# Tuning a minibinder against a DUF982 protein

The target was a DUF982 domain-containing protein from Rhizobiaceae.

Target sequence: MRQTAHFRPVGLASMGLGHYAVINSVWDAARTLLHEWPVDDGEDYFEAVKSCLDAIIGDLPPDEVRASFIRAAHEAGISVIEAAD

Starting binder: MNFSEFFFLETFFKIKFELFEILFELLEAQGNPEKQEKLKVKFEEVFRKFKKIYKKIKSNEELIKILRKLKVYFQEKMDIFIEKILKRLENQ

The two are predicted to dock like this:
Amino acid sequence: MRQTAHFRPVGLASMGLGHYAVINSVWDAARTLLHEWPVDDGEDYFEAVKSCLDAIIGDLPPDEVRASFIRAAHEAGISVIEAAD
Amino acid sequence: MNFSEFFFLETFFKIKFELFEILFELLEAQGNPEKQEKLKVKFEEVFRKFKKIYKKIKSNEELIKILRKLKVYFQEKMDIFIEKILKRLENQ
Repeated sequence: MRQTAHFRPVGLASMGLGHYAVINSVWDAARTLLHEWPVDDGEDYFEAVKSCLDAIIGDLPPDEVRASFIRAAHEAGISVIEAAD
Repeated sequence: MNFSEFFFLETFFKIKFELFEILFELLEAQGNPEKQEKLKVKFEEVFRKFKKIYKKIKSNEELIKILRKLKVYFQEKMDIFIEKILKRLENQ
């Protein structure tokens, strides 16, 4: 995989079943948003999807994708575990 | 669920397939600015349709409930599609 855009890890806790996912790249964020997201709704969700495009083409820093991804997770009611506080 | 609702939800998931595929093609096009620009334009067009269809689903609580019930079915179809793409890459 030609992944060049990494960020500090983000842990996602699934509501109700207790399994976890750790996301630390723009590609994994995009895959999660488009393939495994529990609720495909909201402005923060769409912003996070768009931020993945912007980062892949070099128009957005990976840390801004991470921030957008976390907002989308909060919007969807997903518990977020951030590395380093 | 009637045919119109099923077609609408199927279209929604197909657009997600297309967005995902375009992002993958963008990763493969690194170092090719002309191809990246074409893929960026295509992504933005498909993304606009995605948001438009979603706004219709969001305004209808019954469609949201049906979407959640059918999510497993559409995710299985997405898994099959991704597997085909990955196999194609292994074969070069």

Every structure and outcome here was predicted by computer, and none was tested in the lab.

## Trial 1: Leu27→Gln + Phe50→Trp + Tyr54→Trp

In the starting binder, the first baseline, Leu27 lay against the target's Trp27 and Ile56, Phe50 against Tyr45 and Phe46, and Tyr54 against Asp40, Asp41 and Phe46, hydrogen-bonding to Asp41. The three swaps were computed to be neutral and were not kept. Gln27 held the same partners, Trp50 also reached Leu34 and Val49, and Trp54 retained only Asp41. Gains and losses may have cancelled.

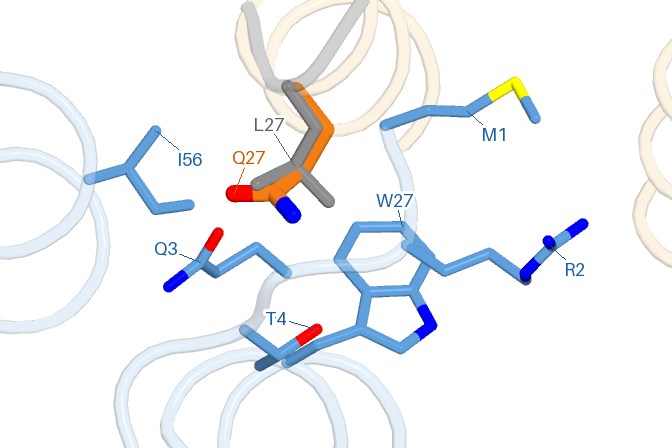
Leu27→Gln near the target's Trp27 and Ile56, with the old side chain gray, the new one orange and target residues blue. Only one of the repeated predictions is pictured each time, with dashes for its possible hydrogen bonds; the text goes by what most predictions agree on, which may be fewer bonds.

## Trial 2: Leu19→Ile + Phe50→Lys + Asp79→Leu

The binder's Leu19 touched the target's Leu34, Phe50 met Tyr45 and Phe46, and Asp79 hydrogen-bonded to His35. This combination was computed to be unfavorable. Ile19 still reached Leu34, but Lys50 lost Tyr45, and Leu79 could only rest against His35. A charge on an aromatic patch and a missing hydrogen bond were both plausible costs.

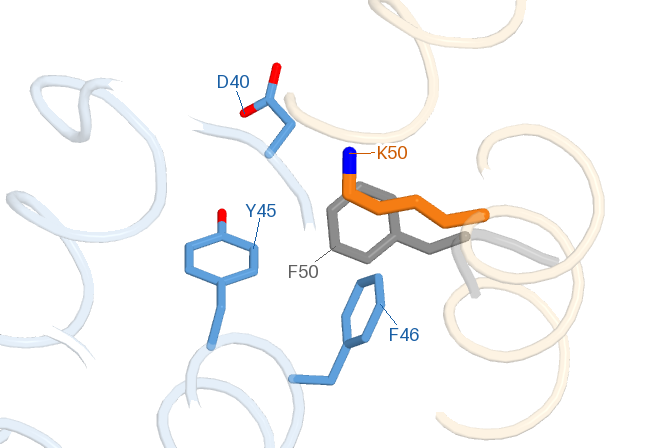
Phe50→Lys beside the target's Asp40, Tyr45 and Phe46.

## Trial 3: Phe12→Lys + Lys16→Tyr + Leu27→Trp

All three sites were on the binder's first helix. Phe12 touched the target's Asp40, Lys16 formed a salt bridge with Asp40 and a hydrogen bond to the Leu34 backbone, and Leu27 met Trp27 and Ile56. The computed effect was strongly unfavorable. The binder could no longer be placed reliably, leaving no contacts to interpret. The new rings might have crowded the interface, but no single swap could be blamed.

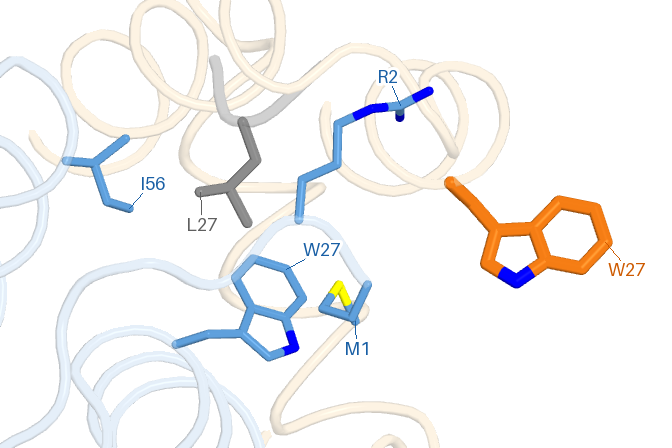
Leu27→Trp, with the variant laid onto the earlier pose, near the target's Trp27 and Ile56.

## Trial 4: Phe12→Met + Gln30→Ala

The binder's Phe12 leaned on the target's Asp40, while Gln30, in a loop, only grazed Arg2 and Ile56. The pair was computed to make no real difference, so the baseline stood. Neither replacement touched the target consistently, and some polar links elsewhere disappeared, including binder Asp79's bond to His35. Both positions seemed peripheral.

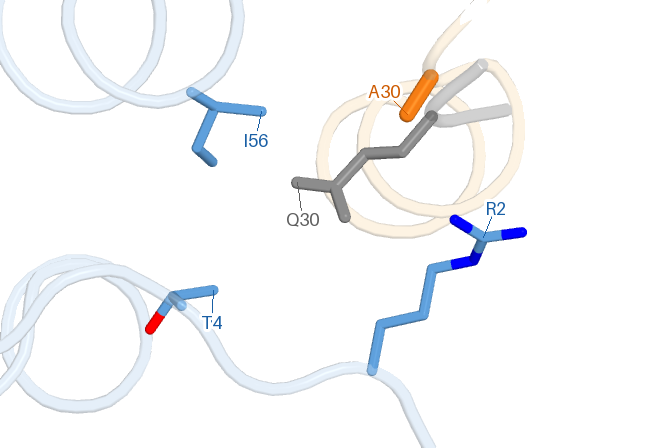
Gln30→Ala near the target's Arg2, Thr4 and Ile56.

## Trial 5: Lys16→His + Glu28→Asp + Tyr54→Val

The binder's Lys16 engaged the target's Leu34 and Asp40, Glu28 brushed Arg2, and Tyr54 covered Asp40, Asp41 and Phe46. Again the computed result was neutral, and nothing was kept. His16 stayed on Leu34 and hydrogen-bonded to Asp40, Asp28 had no lasting partner, and Val54 still touched Asp41 and Phe46. Position 54 apparently did not need an aromatic ring.

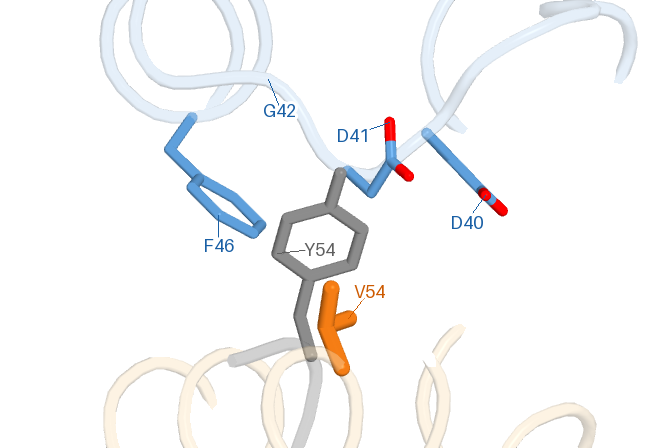
Tyr54→Val facing the target's Asp40, Asp41 and Phe46.

## Trial 6: Ile82→Leu

Ile82, on the binder's third helix, rested on the target's His35. This lone swap was computed to be favorable and became the baseline. Leu82 lay against Arg31, while the binder's Phe50 picked up Asp40 and its Tyr54 picked up Val39. Leucine branches farther from the backbone than isoleucine and suits helices better, which may have helped it settle along the arginine's hydrocarbon stem.

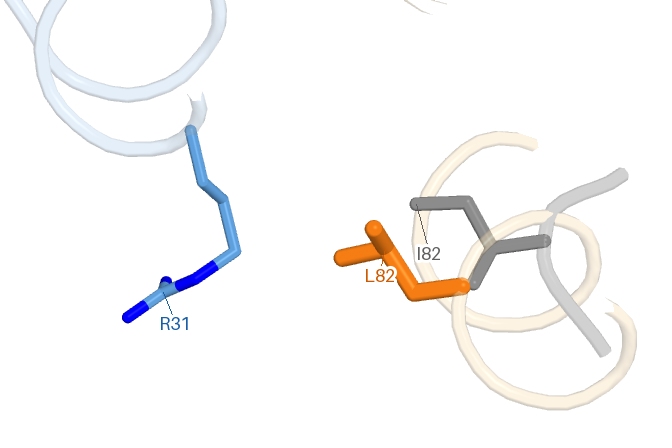
Ile82→Leu by the target's Arg31, with the old binder laid onto the new pose.

## Trial 7: Phe47→Leu + Tyr54→Arg + Leu86→Glu

On the binder's second helix, Phe47 met the target's Phe46 and Val49, and Tyr54 lay along Val39, Asp40 and Asp41. Leu86, on the third, had no regular partner. Together the swaps were computed to be favorable, and all were carried forward.

Leu47 sat against Val49 and Lys50. Arg54 made a salt bridge with Asp40 and hydrogen-bonded to its backbone, while Glu86 paired with Arg31 and hydrogen-bonded to the target's Trp27. Matching charges at separate sites was a likely source of the gain, though the credit could not be divided.

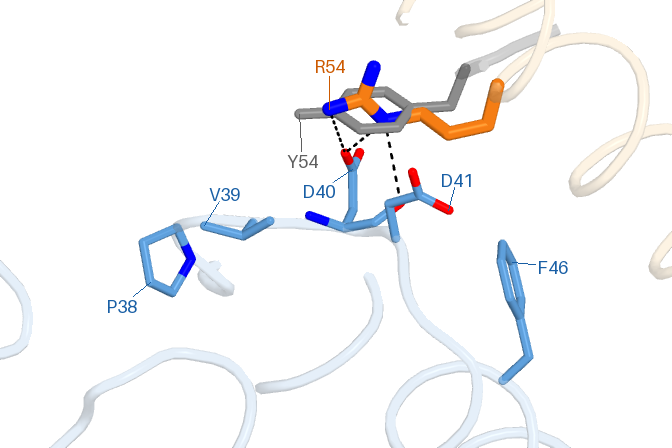
Tyr54→Arg along the target's Val39, Asp40, Asp41 and Phe46.

## Trial 8: Phe20→Met + Phe50→Arg + Glu86→Asp

The binder's Phe20 spanned the target's Trp27, Arg31, Leu34 and His35. Phe50 covered Tyr45 and Phe46, and Glu86 linked Trp27 and Arg31. The set was computed to be unfavorable. Met20 kept all its partners except His35, Arg50 left the aromatic pair for a salt bridge with Asp40, and the shorter Asp86 held Arg31 but lost Trp27. The new salt bridge probably could not repay those lost aromatic contacts.

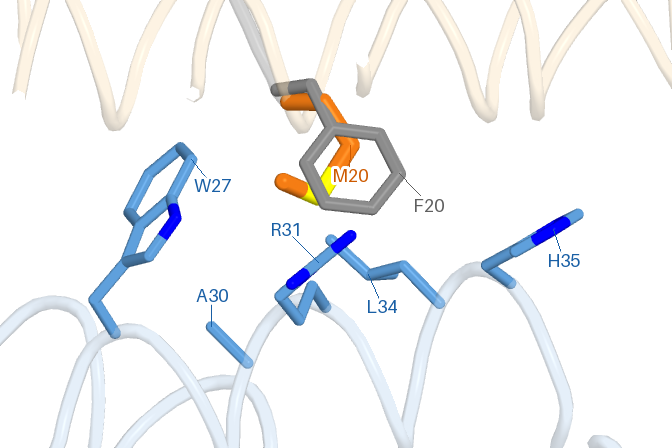
Phe20→Met among the target's Trp27, Ala30, Arg31, Leu34 and His35.

## Trial 9: Phe20→Leu + Gln92→Asn

The binder's Phe20 occupied the target surface between Trp27 and His35, and its final residue, Gln92, touched the target's Met1. Computed to be about level with the baseline, these swaps were set aside. Leu20 met Trp27, Ala30 and Leu34, giving up Arg31 and His35, and Asn92 added a backbone hydrogen bond to Met1. A smaller hydrophobic residue seemed acceptable at position 20.

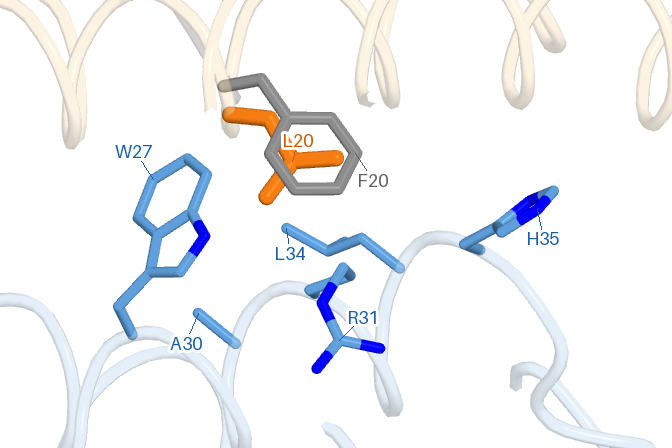
Phe20→Leu against the target's Trp27, Ala30 and Leu34.

## Trial 10: Phe20→Met + Phe24→Gly

The binder's Phe20 contacted the target's Trp27, Arg31, Leu34 and His35, while Phe24, a helical turn away, only skimmed Trp27. This pair was computed to be favorable and formed the next baseline. Met20 reached Ala30 while keeping Trp27, Arg31 and Leu34, and Gly24 remained marginal. Flexible methionine may have fitted better, or removing the neighboring ring may have made room. Met20's presence in the unfavorable trial 8 suggested that the other swaps in each set mattered.

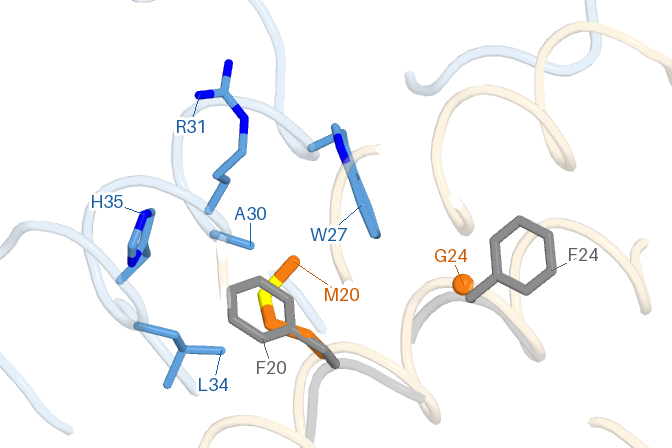
Phe20→Met + Phe24→Gly near the target's Trp27, Ala30, Arg31 and Leu34.

## Trial 11: Met1→Pro + Glu37→Gln

Neither Met1, at the binder's tip, nor Glu37, on its second helix, had a stable contact with the target. The computed outcome was unchanged, and the baseline stayed. Pro1 and Gln37 also found no partners, which probably explained the lack of effect.

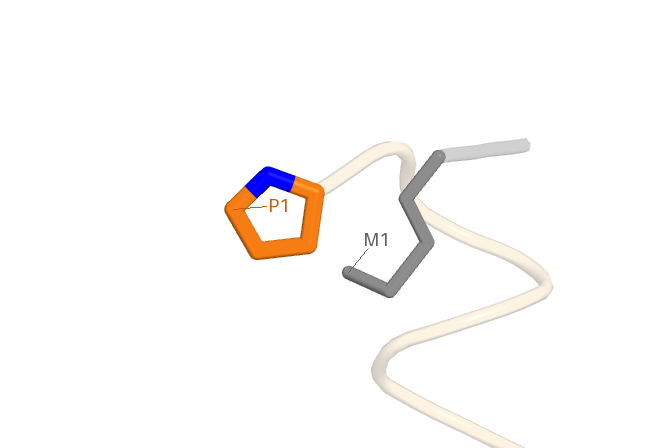
Met1→Pro, with the old binder laid onto the new pose and no target residue close enough to draw.

## Trial 12: Gly24→Tyr + Phe43→Tyr + Leu82→Asn

The binder's Gly24 lay at the edge of the target's Trp27, Phe43 pressed on Val49 and Leu53, and Leu82 met Arg31 and His35. These swaps were computed to be strongly unfavorable. The binder adopted a different pose, with Tyr24 on His35, Asn82 out of steady contact, and Tyr43 on Leu53 and Ile57, hydrogen-bonded to the target's Asp54. Added bulk or polarity at any of these sites could have displaced it.

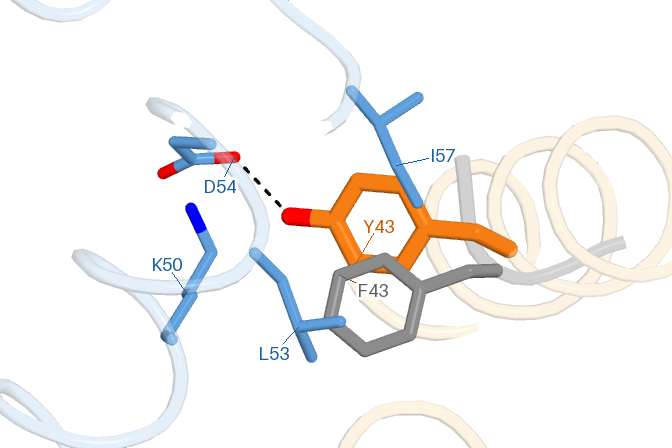
Phe43→Tyr near the target's Leu53, Asp54 and Ile57, with the old binder laid onto the new pose.

## Trial 13: Leu67→Tyr

Leu67, on the binder's third helix, made no persistent contact with the target. Its replacement was computed to be neutral and was not adopted. Tyr67 hydrogen-bonded to the target's Asp40, but binder Arg54 lost Phe46, and binder Asp79 came near the like-charged Glu36. Another bond to an already engaged aspartate may have offered little.

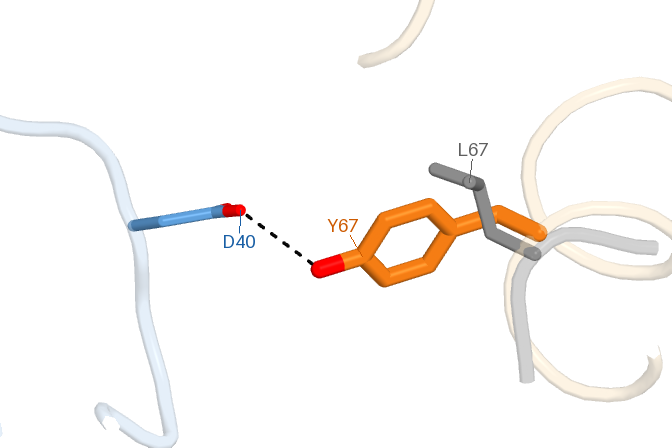
Leu67→Tyr beside the target's Asp40.

## Trial 14: Phe43→Gln + Phe50→Ile + Gln75→Lys

The binder's Phe43 sat on the target's Val49 and Leu53, Phe50 on Tyr45 and Phe46, and Gln75 on His35. The trio was computed to be highly unfavorable. Gln43 kept only Leu53, Ile50 hardly reached Phe46, and Lys75 nearly lost His35. Stripping both rings from the second helix probably left the target's hydrophobic surface poorly covered.

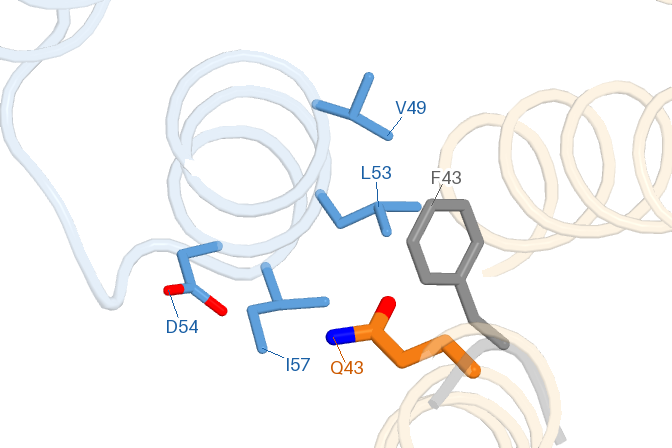
Phe43→Gln facing the target's Val49, Leu53, Asp54 and Ile57.

## Trial 15: Phe43→Tyr

This swap added only a hydroxyl to the binder ring resting on the target's Val49 and Leu53. It was computed to be strongly unfavorable. As in trial 12, the pose changed, and Tyr43 left Val49, touched Leu53 and Ile57, and hydrogen-bonded to the target's Asp54. The hydroxyl alone was thus enough to disrupt the modelled fit. Together with the glutamine variant, this suggested a site that accommodated polar groups poorly.

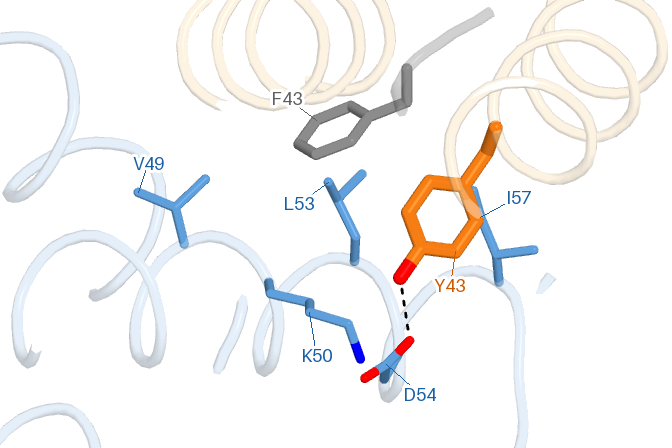
Phe43→Tyr among the target's Val49, Lys50, Leu53, Asp54 and Ile57.

## Trial 16: Leu89→Lys

Near the end of the binder's third helix, Leu89 lay against the target's Trp27 and made a backbone hydrogen bond with Arg2. The change was computed to be unfavorable. Lys89 had only a backbone bond to Met1, and binder Glu86 no longer nestled against Trp27. Leucine probably gave the tryptophan a nonpolar cover that lysine did not.

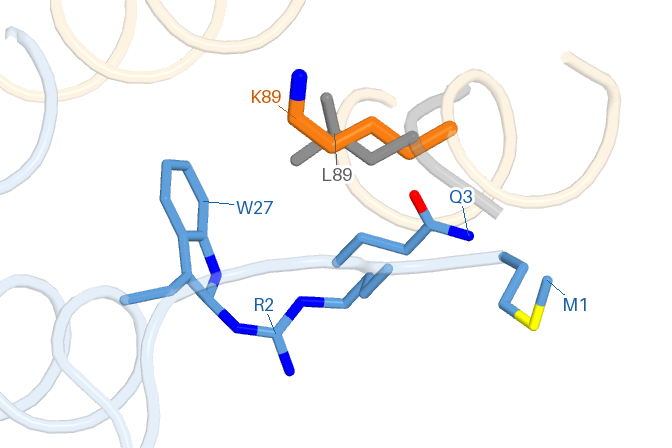
Leu89→Lys near the target's Met1, Arg2 and Trp27.

## The best design

The baseline from trial 10 finished best, carrying Phe20→Met + Phe24→Gly + Phe47→Leu + Tyr54→Arg + Ile82→Leu + Leu86→Glu. It was computed to be far more favorable than the start, with a confidently predicted interface.

Final binder: MNFSEFFFLETFFKIKFELMEILGELLEAQGNPEKQEKLKVKFEEVLRKFKKIRKKIKSNEELIKILRKLKVYFQEKMDIFLEKIEKRLENQ

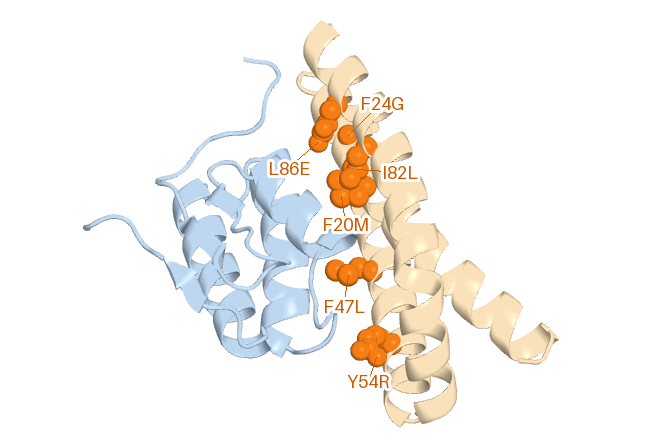
The final complex, with the target pale blue, the binder pale orange and side chains that differ from the start as orange spheres.

## What this target wants

The predictions favored a hydrophobic center. The binder's Phe43 covered the target's Val49 and Leu53, and Phe50 covered Tyr45 and Phe46, where tryptophan also seemed tolerable. Met20 fitted among Trp27, Ala30, Arg31 and Leu34, with tiny Gly24 nearby. On the third helix, leucine was preferred to isoleucine at binder position 82, by the target's Arg31, and to lysine at 89, by Trp27.

Around that center, the favored designs matched charges using long side chains: binder Arg54 and Lys16 faced the target's Asp40, and Glu86 reached both Arg31 and Trp27. Support for these came from combined swaps, so their individual worth remained uncertain.

The clearest things to avoid were tyrosine at binder position 43 and lysine at 89, each unfavorable alone. Glutamine at 43 and lysine, arginine or isoleucine at 50 appeared only in unfavorable combinations. Overall, the predictions favored keeping the nonpolar surface covered over trading that cover for a new hydrogen bond or salt bridge.